The target was a bacterial transcriptional repressor.

Target sequence: MTDYNKILESAGLRPTDAREAVLGALYRIGRPASHGEVAEALKGQLDRVTIYRNLYLLEEARLAHKVQGVDGKWRFCAHDPDVVGCPGDHPHFLCLSCGKMICLLGQTLPHVDVPDGVKVQGKQLVVYGLCPECSRDRQK

Starting binder sequence: GLNAELVLVVEDKDGKLIYLYKDEKKNTLYILHDGKLYSYDLNKDEPSPEVKEVLKEFFDSANKQGIDDDEVLHMIFFGRNQ

The two are predicted to dock like this:
Amino acid sequence: MTDYNKILESAGLRPTDAREAVLGALYRIGRPASHGEVAEALKGQLDRVTIYRNLYLLEEARLAHKVQGVDGKWRFCAHDPDVVGCPGDHPHFLCLSCGKMICLLGQTLPHVDVPDGVKVQGKQLVVYGLCPECSRDRQK
Amino acid sequence: GLNAELVLVVEDKDGKLIYLYKDEKKNTLYILHDGKLYSYDLNKDEPSPEVKEVLKEFFDSANKQGIDDDEVLHMIFFGRNQ
């Protein structure tokens, strides 16, 4: 029962069918999702170019955050509007076997001292390894 | 006319070439396929249904040639990296 139009408007974005569809796909996936995963969730509703543009638009508007895994792929995760917290201020886990990424909620990023004169624009922490399912497989 | 640069050429399932161009000044994609020229103004929310179909064919054809969606999209928005 999420009203995507109100969410988009509150972030200063004009609602469109494409923006609603992409945001809705991110919410349905419920974890950081690659462009390909979003495209799959939309089942041909939008072309790949439109999906790409809207993922970056949502991230710029702070309705989603993006994380790059050690596999080089960017993933996008929508913020739950009912959850209070700073978007993207938590670590993420990447499974190297299945490629799925999850948010490690309830944890904060460690403090890092930077040299004088550095202007910090962001921090990200990605933990990687094998998820429980892939760890149960004996030889990986 | 057009100040469009070639981004990528792929071969469709019938062996015909699909050419993708980008005009950086107009932020517009041009697709040439089977003698027909399509355009997609990237400042608009969505392409027309006709353009959506040719883009799908373009991406599917690129994928069959080993170029995944992320690579094509990177070429479109950031240019070729070597």

Every structure and every verdict on binding below came from computational prediction, and none was measured.

## Variant 1: p.Phe59Arg

Arginine replaced Phe59, which lay in the binder's first helix against target Arg48 and Val49. The result was a predicted loss relative to the starting design, which remained the reference. Arg59 still touched Val49 but not Arg48, and the binder shifted, trading several hydrogen bonds elsewhere. A positive charge was probably a poor neighbour for the target's arginine.

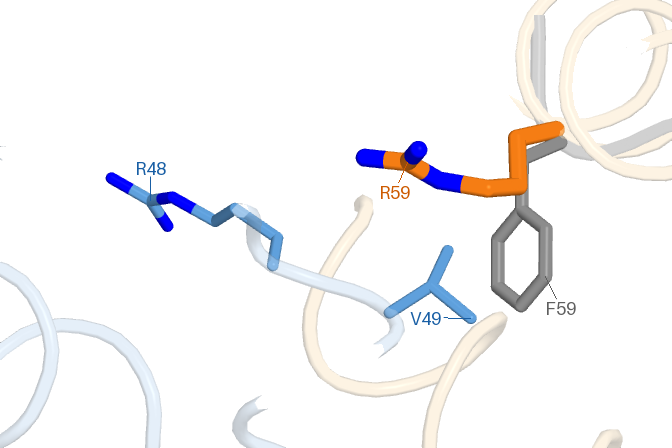
The p.Phe59Arg change beside target Arg48 and Val49 (blue), with the old side chain gray, the new one orange and the old binder laid onto the new pose. Here and below, any dashes link polar atoms that lie close in one sampled model; the description keeps to bonds found in a majority of the models.

## Variant 2: p.Glu46Tyr

Glu46, a binder loop residue resting on target Ala18 and Leu46, became tyrosine. A predicted gain followed, and this variant became the reference. Tyr46 lay against target Thr50 instead. Glutamate had formed no salt bridge here, so a neutral ring may have offered packing without the cost of partly burying a charge.

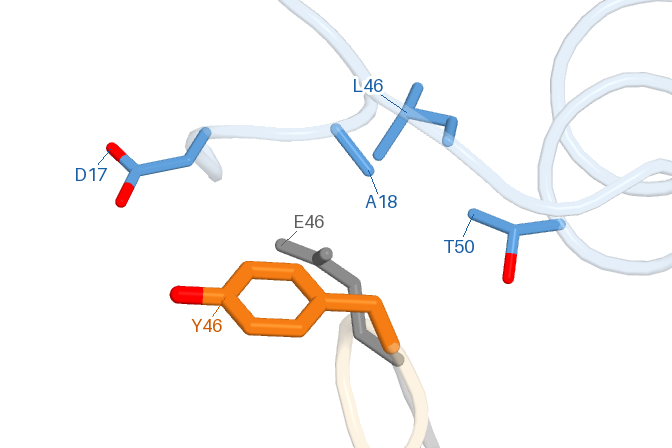
The p.Glu46Tyr change with target Asp17, Ala18, Leu46 and Thr50.

## Variant 3: p.Pro47Val

In the same loop, valine took the place of Pro47, which leaned on target Asp47. The predicted loss was large. Val47 only grazed Asp47, and binder Tyr40 and Lys44 lost their hydrogen bonds to target Arg53. Proline restricts the backbone, and it probably held the loop in shape.

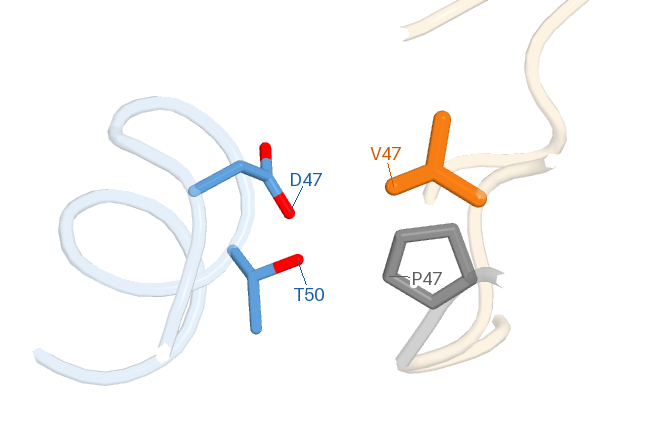
Target Asp47 and Thr50 beside p.Pro47Val.

## Variant 4: p.Phe59Glu

Binder Phe59, the ring covering target Arg48 and Val49, was changed to glutamate. This brought a large predicted loss, and the binder could not be placed reliably. Any attraction to Arg48 apparently failed to repay the missing nonpolar surface.

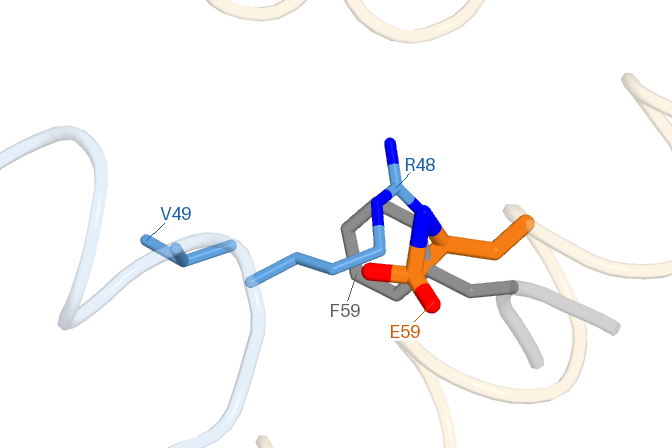
The p.Phe59Glu change with target Arg48 and Val49.

## Variant 5: p.Phe59Tyr

Tyrosine added one hydroxyl to the same binder ring beside target Arg48 and Val49. A large predicted loss resulted, with no dependable model of the complex. Since all three replacements introduced polar groups, the site seemed to prefer a wholly nonpolar side chain, although that did not explain why arginine cost least.

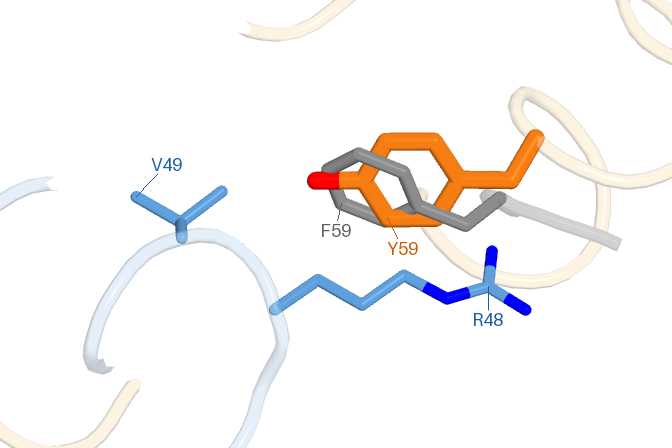
Target Arg48 and Val49 around p.Phe59Tyr.

## Variant 6: p.Phe78Asp

Phe78, in the binder's second helix, only brushed target Tyr52 before it was changed to aspartate. The variant showed a large predicted loss. Asp78 found no lasting partner, and binder Leu55 parted from target Asp47. These contacts hardly accounted for so much, and the ring may have supported the binder's own fold.

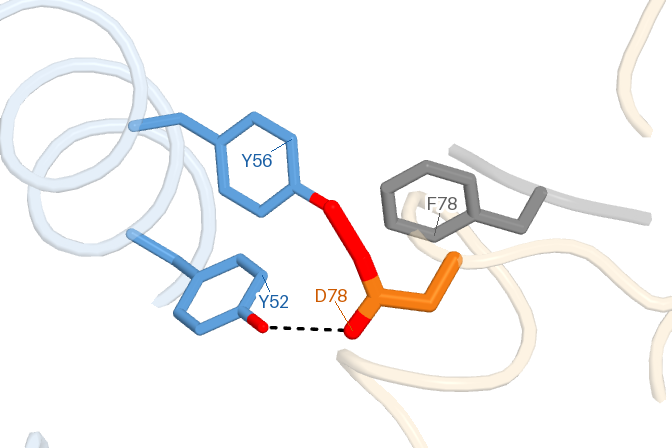
The p.Phe78Asp change with target Tyr52 and Tyr56.

## Variant 7: p.Phe77Ala

The neighbouring Phe77, which spanned target Val49, Tyr52 and Arg53, became alanine. The predicted loss was severe, and no trustworthy pose emerged. A methyl group presumably could not fill the space that the ring had occupied among those three side chains.

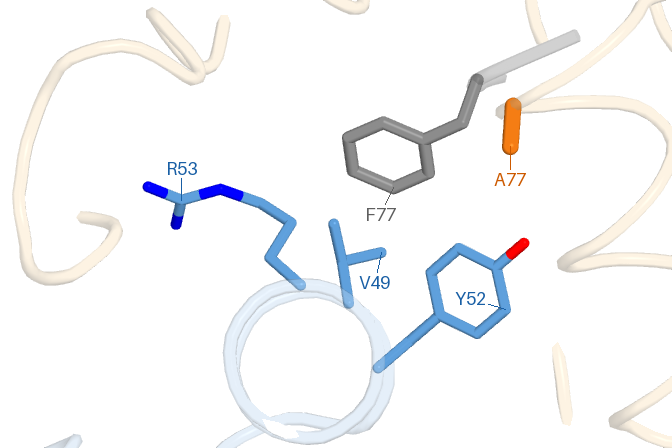
Target Val49, Tyr52 and Arg53 around p.Phe77Ala.

## Variant 8: p.Asp45Gly

Glycine replaced Asp45 in the binder loop. The aspartate had touched target Thr16 and Ala18 and hydrogen-bonded to Thr16 and the backbone of Asp17 and Ala18, while its own backbone bonded to target Arg53. A large predicted loss ensued, leaving the binder's position uncertain. Glycine removed the side-chain acceptors and may also have loosened the loop.

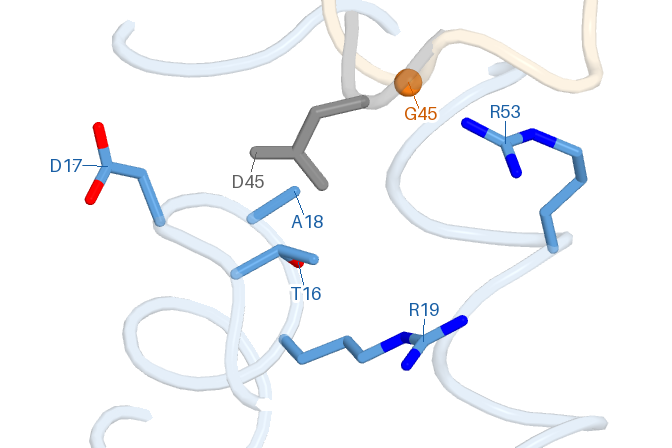
The p.Asp45Gly variant laid onto the earlier design's pose, with target Thr16, Asp17, Ala18, Arg19 and Arg53.

## Variant 9: p.Asp60Ser

Asp60, which formed a salt bridge from the binder's first helix to target Arg48, became serine. The outcome was a predicted loss. Ser60 made no steady contact with the target, and binder Tyr40 and Asp45 lost hydrogen bonds to target Arg53. A short, neutral side chain was probably no substitute for the charge pair.

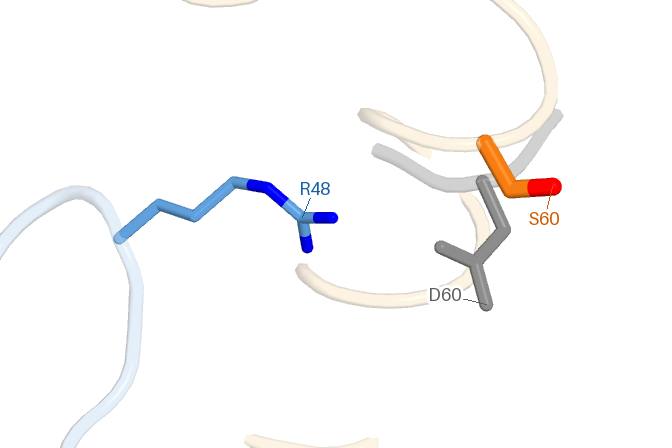
The p.Asp60Ser change beside target Arg48.

## Variant 10: p.Leu73Tyr

In the binder's second helix, tyrosine replaced Leu73, which nestled among target His35, Val49 and Tyr52. The change produced a large predicted loss and no reliable arrangement of the two chains. The longer, rigid ring may have overfilled a space that suited leucine.

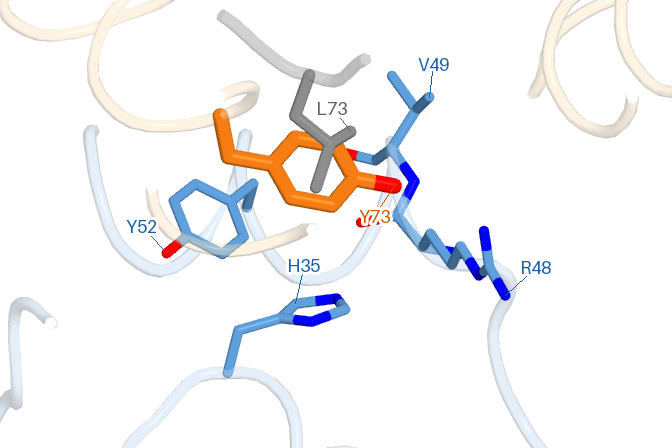
Target His35, Arg48, Val49 and Tyr52 around p.Leu73Tyr.

## Variant 11: p.Lys44Asp

Binder Lys44, a loop residue whose backbone hydrogen-bonded to target Arg53, became aspartate. The charge reversal gave a predicted loss. Asp44 kept the same bond, so the contacts offered no explanation. An effect on the loop's shape or charge balance was possible.

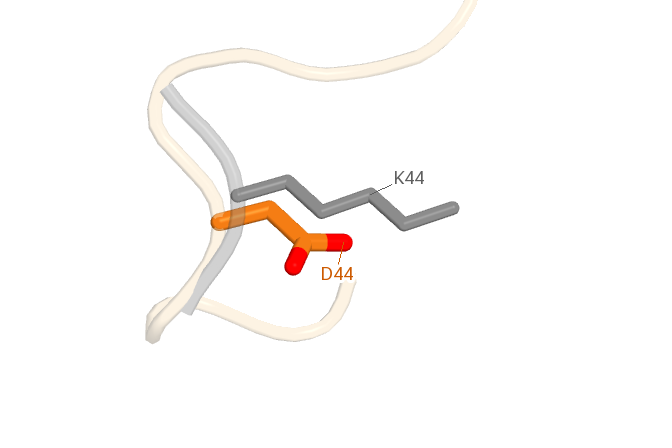
The p.Lys44Asp change, with no target residue near enough to be drawn.

## Variant 12: p.Pro47Asn

Asparagine was substituted for binder Pro47, the loop's contact with target Asp47. The predicted loss was large. Asn47 had no stable target contact, and binder Tyr40 exchanged its hydrogen bond to target Arg53 for one to Asp47. Polar and nonpolar replacements had now both disturbed neighbouring contacts, which suggested that proline's backbone constraint mattered.

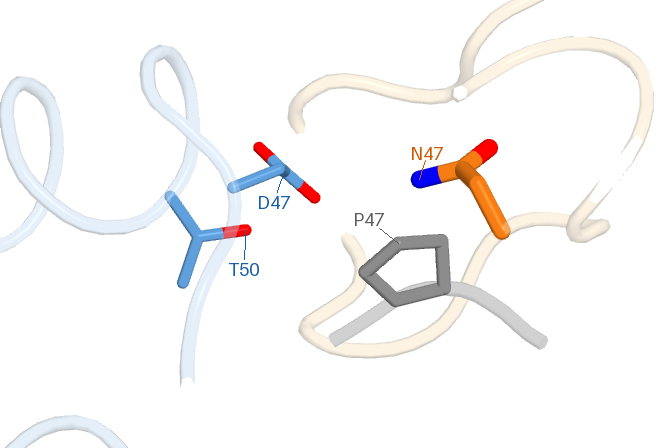
The p.Pro47Asn change with target Asp47 and Thr50.

## Variant 13: p.Leu42Ser

Serine replaced Leu42, a binder loop residue that lay along target Arg53 and also bonded to it through the backbone. This caused a large predicted loss. Ser42 scarcely reached Arg53, and binder Tyr40 and Asp45 lost their bonds to it. Leucine may have steadied the flexible arginine where its polar partners could meet it.

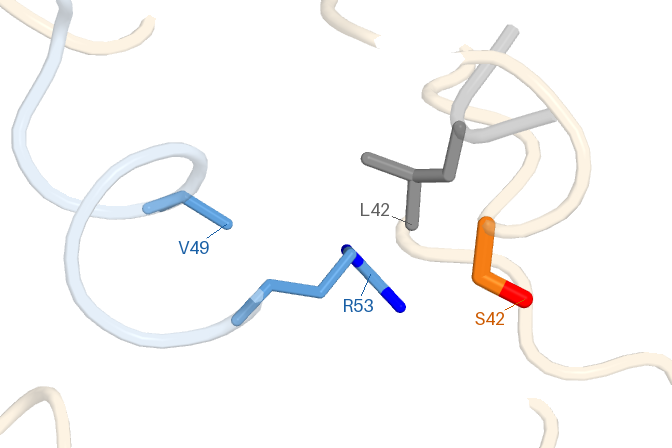
Target Val49 and Arg53 beside p.Leu42Ser.

## Variant 14: p.Ile76Val

Ile76, in the binder's second helix, had only glancing contact with target Val49 and was shortened by one carbon to valine. A predicted loss was the result. Val76 had no consistent contact with the target. The extra carbon may have completed the packing near Val49 or within the binder.

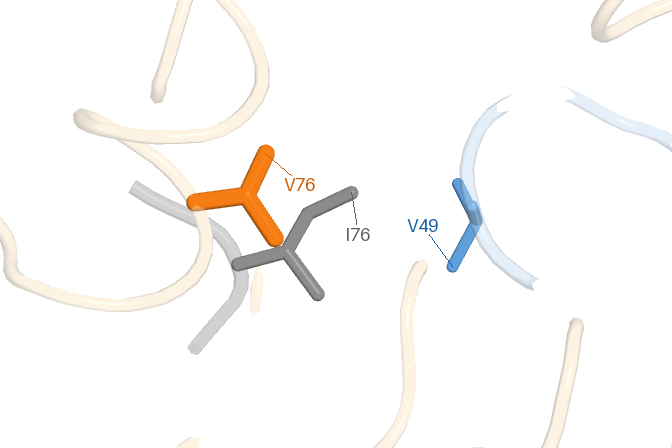
The p.Ile76Val change beside target Val49.

## Variant 15: p.Asp45Asn

Binder Asp45, hydrogen-bonded to target Thr16 and the backbone of Asp17 and Ala18, became the similarly sized asparagine. The predicted loss was large, and the complex could not be modelled with confidence. Backbone NH groups at the start of a helix, where these target residues sat, often favor a carboxylate, and a neutral amide probably served them poorly.

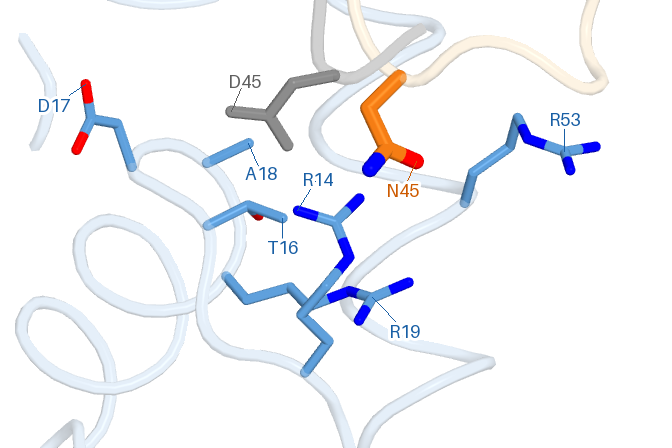
The p.Asp45Asn change with target Arg14, Thr16, Asp17, Ala18, Arg19 and Arg53.

## Variant 16: p.Lys52Ile

Isoleucine replaced Lys52, which reached from the binder's first helix to hydrogen-bond with the backbone of target Gly44 and Gln45. The variant suffered a large predicted loss and had no credible pose. The likely cause was that isoleucine's side chain was shorter and could donate no hydrogen bond.

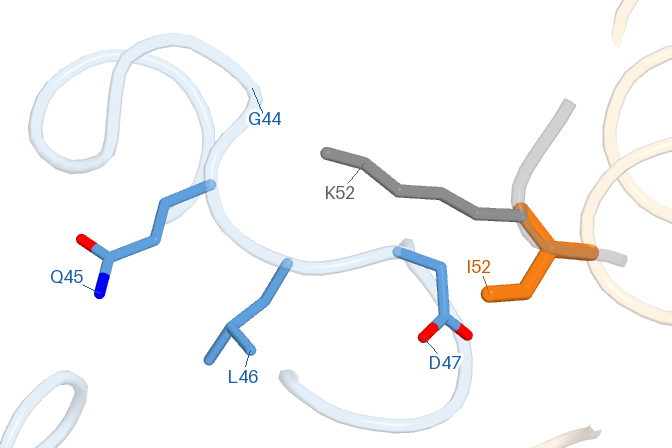
Target Gly44, Gln45, Leu46 and Asp47 around p.Lys52Ile.

## Variant 17: p.Lys52Tyr

The same binder lysine, partner to the backbone of target Gly44 and Gln45, was changed to tyrosine. This yielded a predicted gain, and the change joined p.Glu46Tyr in the reference. The binder's new Tyr52 kept a bond to Gly44, gave up the one to Gln45 and settled against target Leu46 and Asp47. Unlike isoleucine, it seemed to supply both a packing surface and a donor with enough reach.

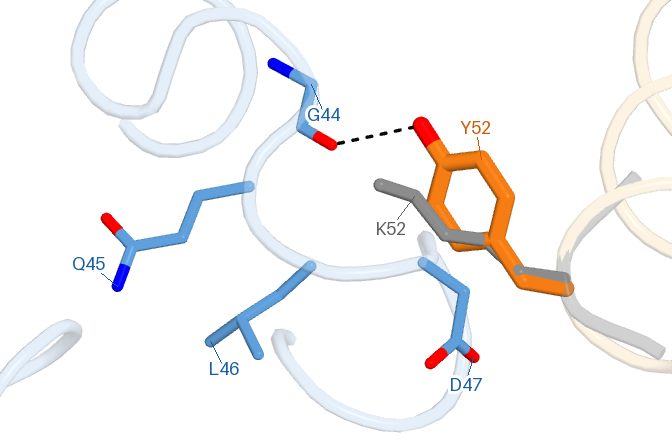
The p.Lys52Tyr change with target Gly44, Gln45, Leu46 and Asp47.

## Variant 18: p.Asp45Glu

Glutamate added one methylene to binder Asp45, which engaged target Thr16, Asp17, Ala18 and Arg53. Against the new reference, this was a predicted loss. Glu45 retained all those contacts, so they did not explain the result. The charge probably preserved the pose, as glycine and asparagine had not, while the longer chain may have fitted less comfortably.

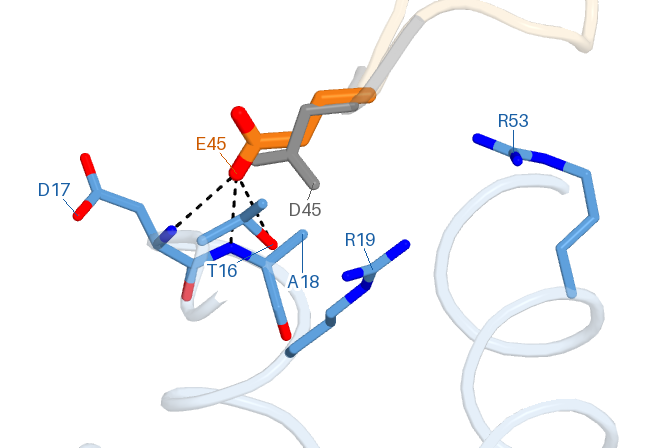
Target Thr16, Asp17, Ala18, Arg19 and Arg53 around p.Asp45Glu.

## The final design and what the predictions favored

The best design was variant 17, carrying p.Glu46Tyr and p.Lys52Tyr. It showed a large predicted gain over the start, and its interface was modelled with confidence.

Final binder sequence: GLNAELVLVVEDKDGKLIYLYKDEKKNTLYILHDGKLYSYDLNKDYPSPEVYEVLKEFFDSANKQGIDDDEVLHMIFFGRNQ

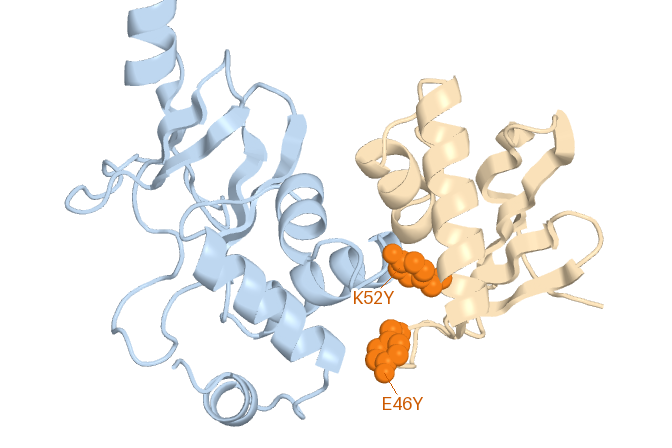
The whole final complex, with the target pale blue, the binder pale orange and the side chains that differ from the start as orange spheres.

The predictions favored a binder that surrounded target Val49 with nonpolar surface, supplied by Leu29, Tyr40, Leu55, Phe59, Leu73 and Phe77. The fit appeared exacting, since polar groups at binder position 59, tyrosine at 73 and alanine at 77 all brought predicted losses. Even the binder's peripheral Ile76 and Phe78 were better retained.

The target's two central arginines were each met with both packing and polar partners. Arg48 lay against binder Phe59 and paired with Asp60 and Asp69. Arg53 lay against binder Leu42 and Phe77 and bonded to Tyr40 and the loop backbone. In that loop, the predictions favored aspartate at 45 for the start of the target helix, proline at 47, and lysine over aspartate at 44.

Both predicted gains came from tyrosines, at binder position 46 against target Thr50 and at binder position 52, where the ring added packing while a hydrogen bond to target Gly44 survived. The changes to avoid were those that trimmed a packing side chain, neutralized a paired carboxylate or left binder position 52 without a side-chain donor.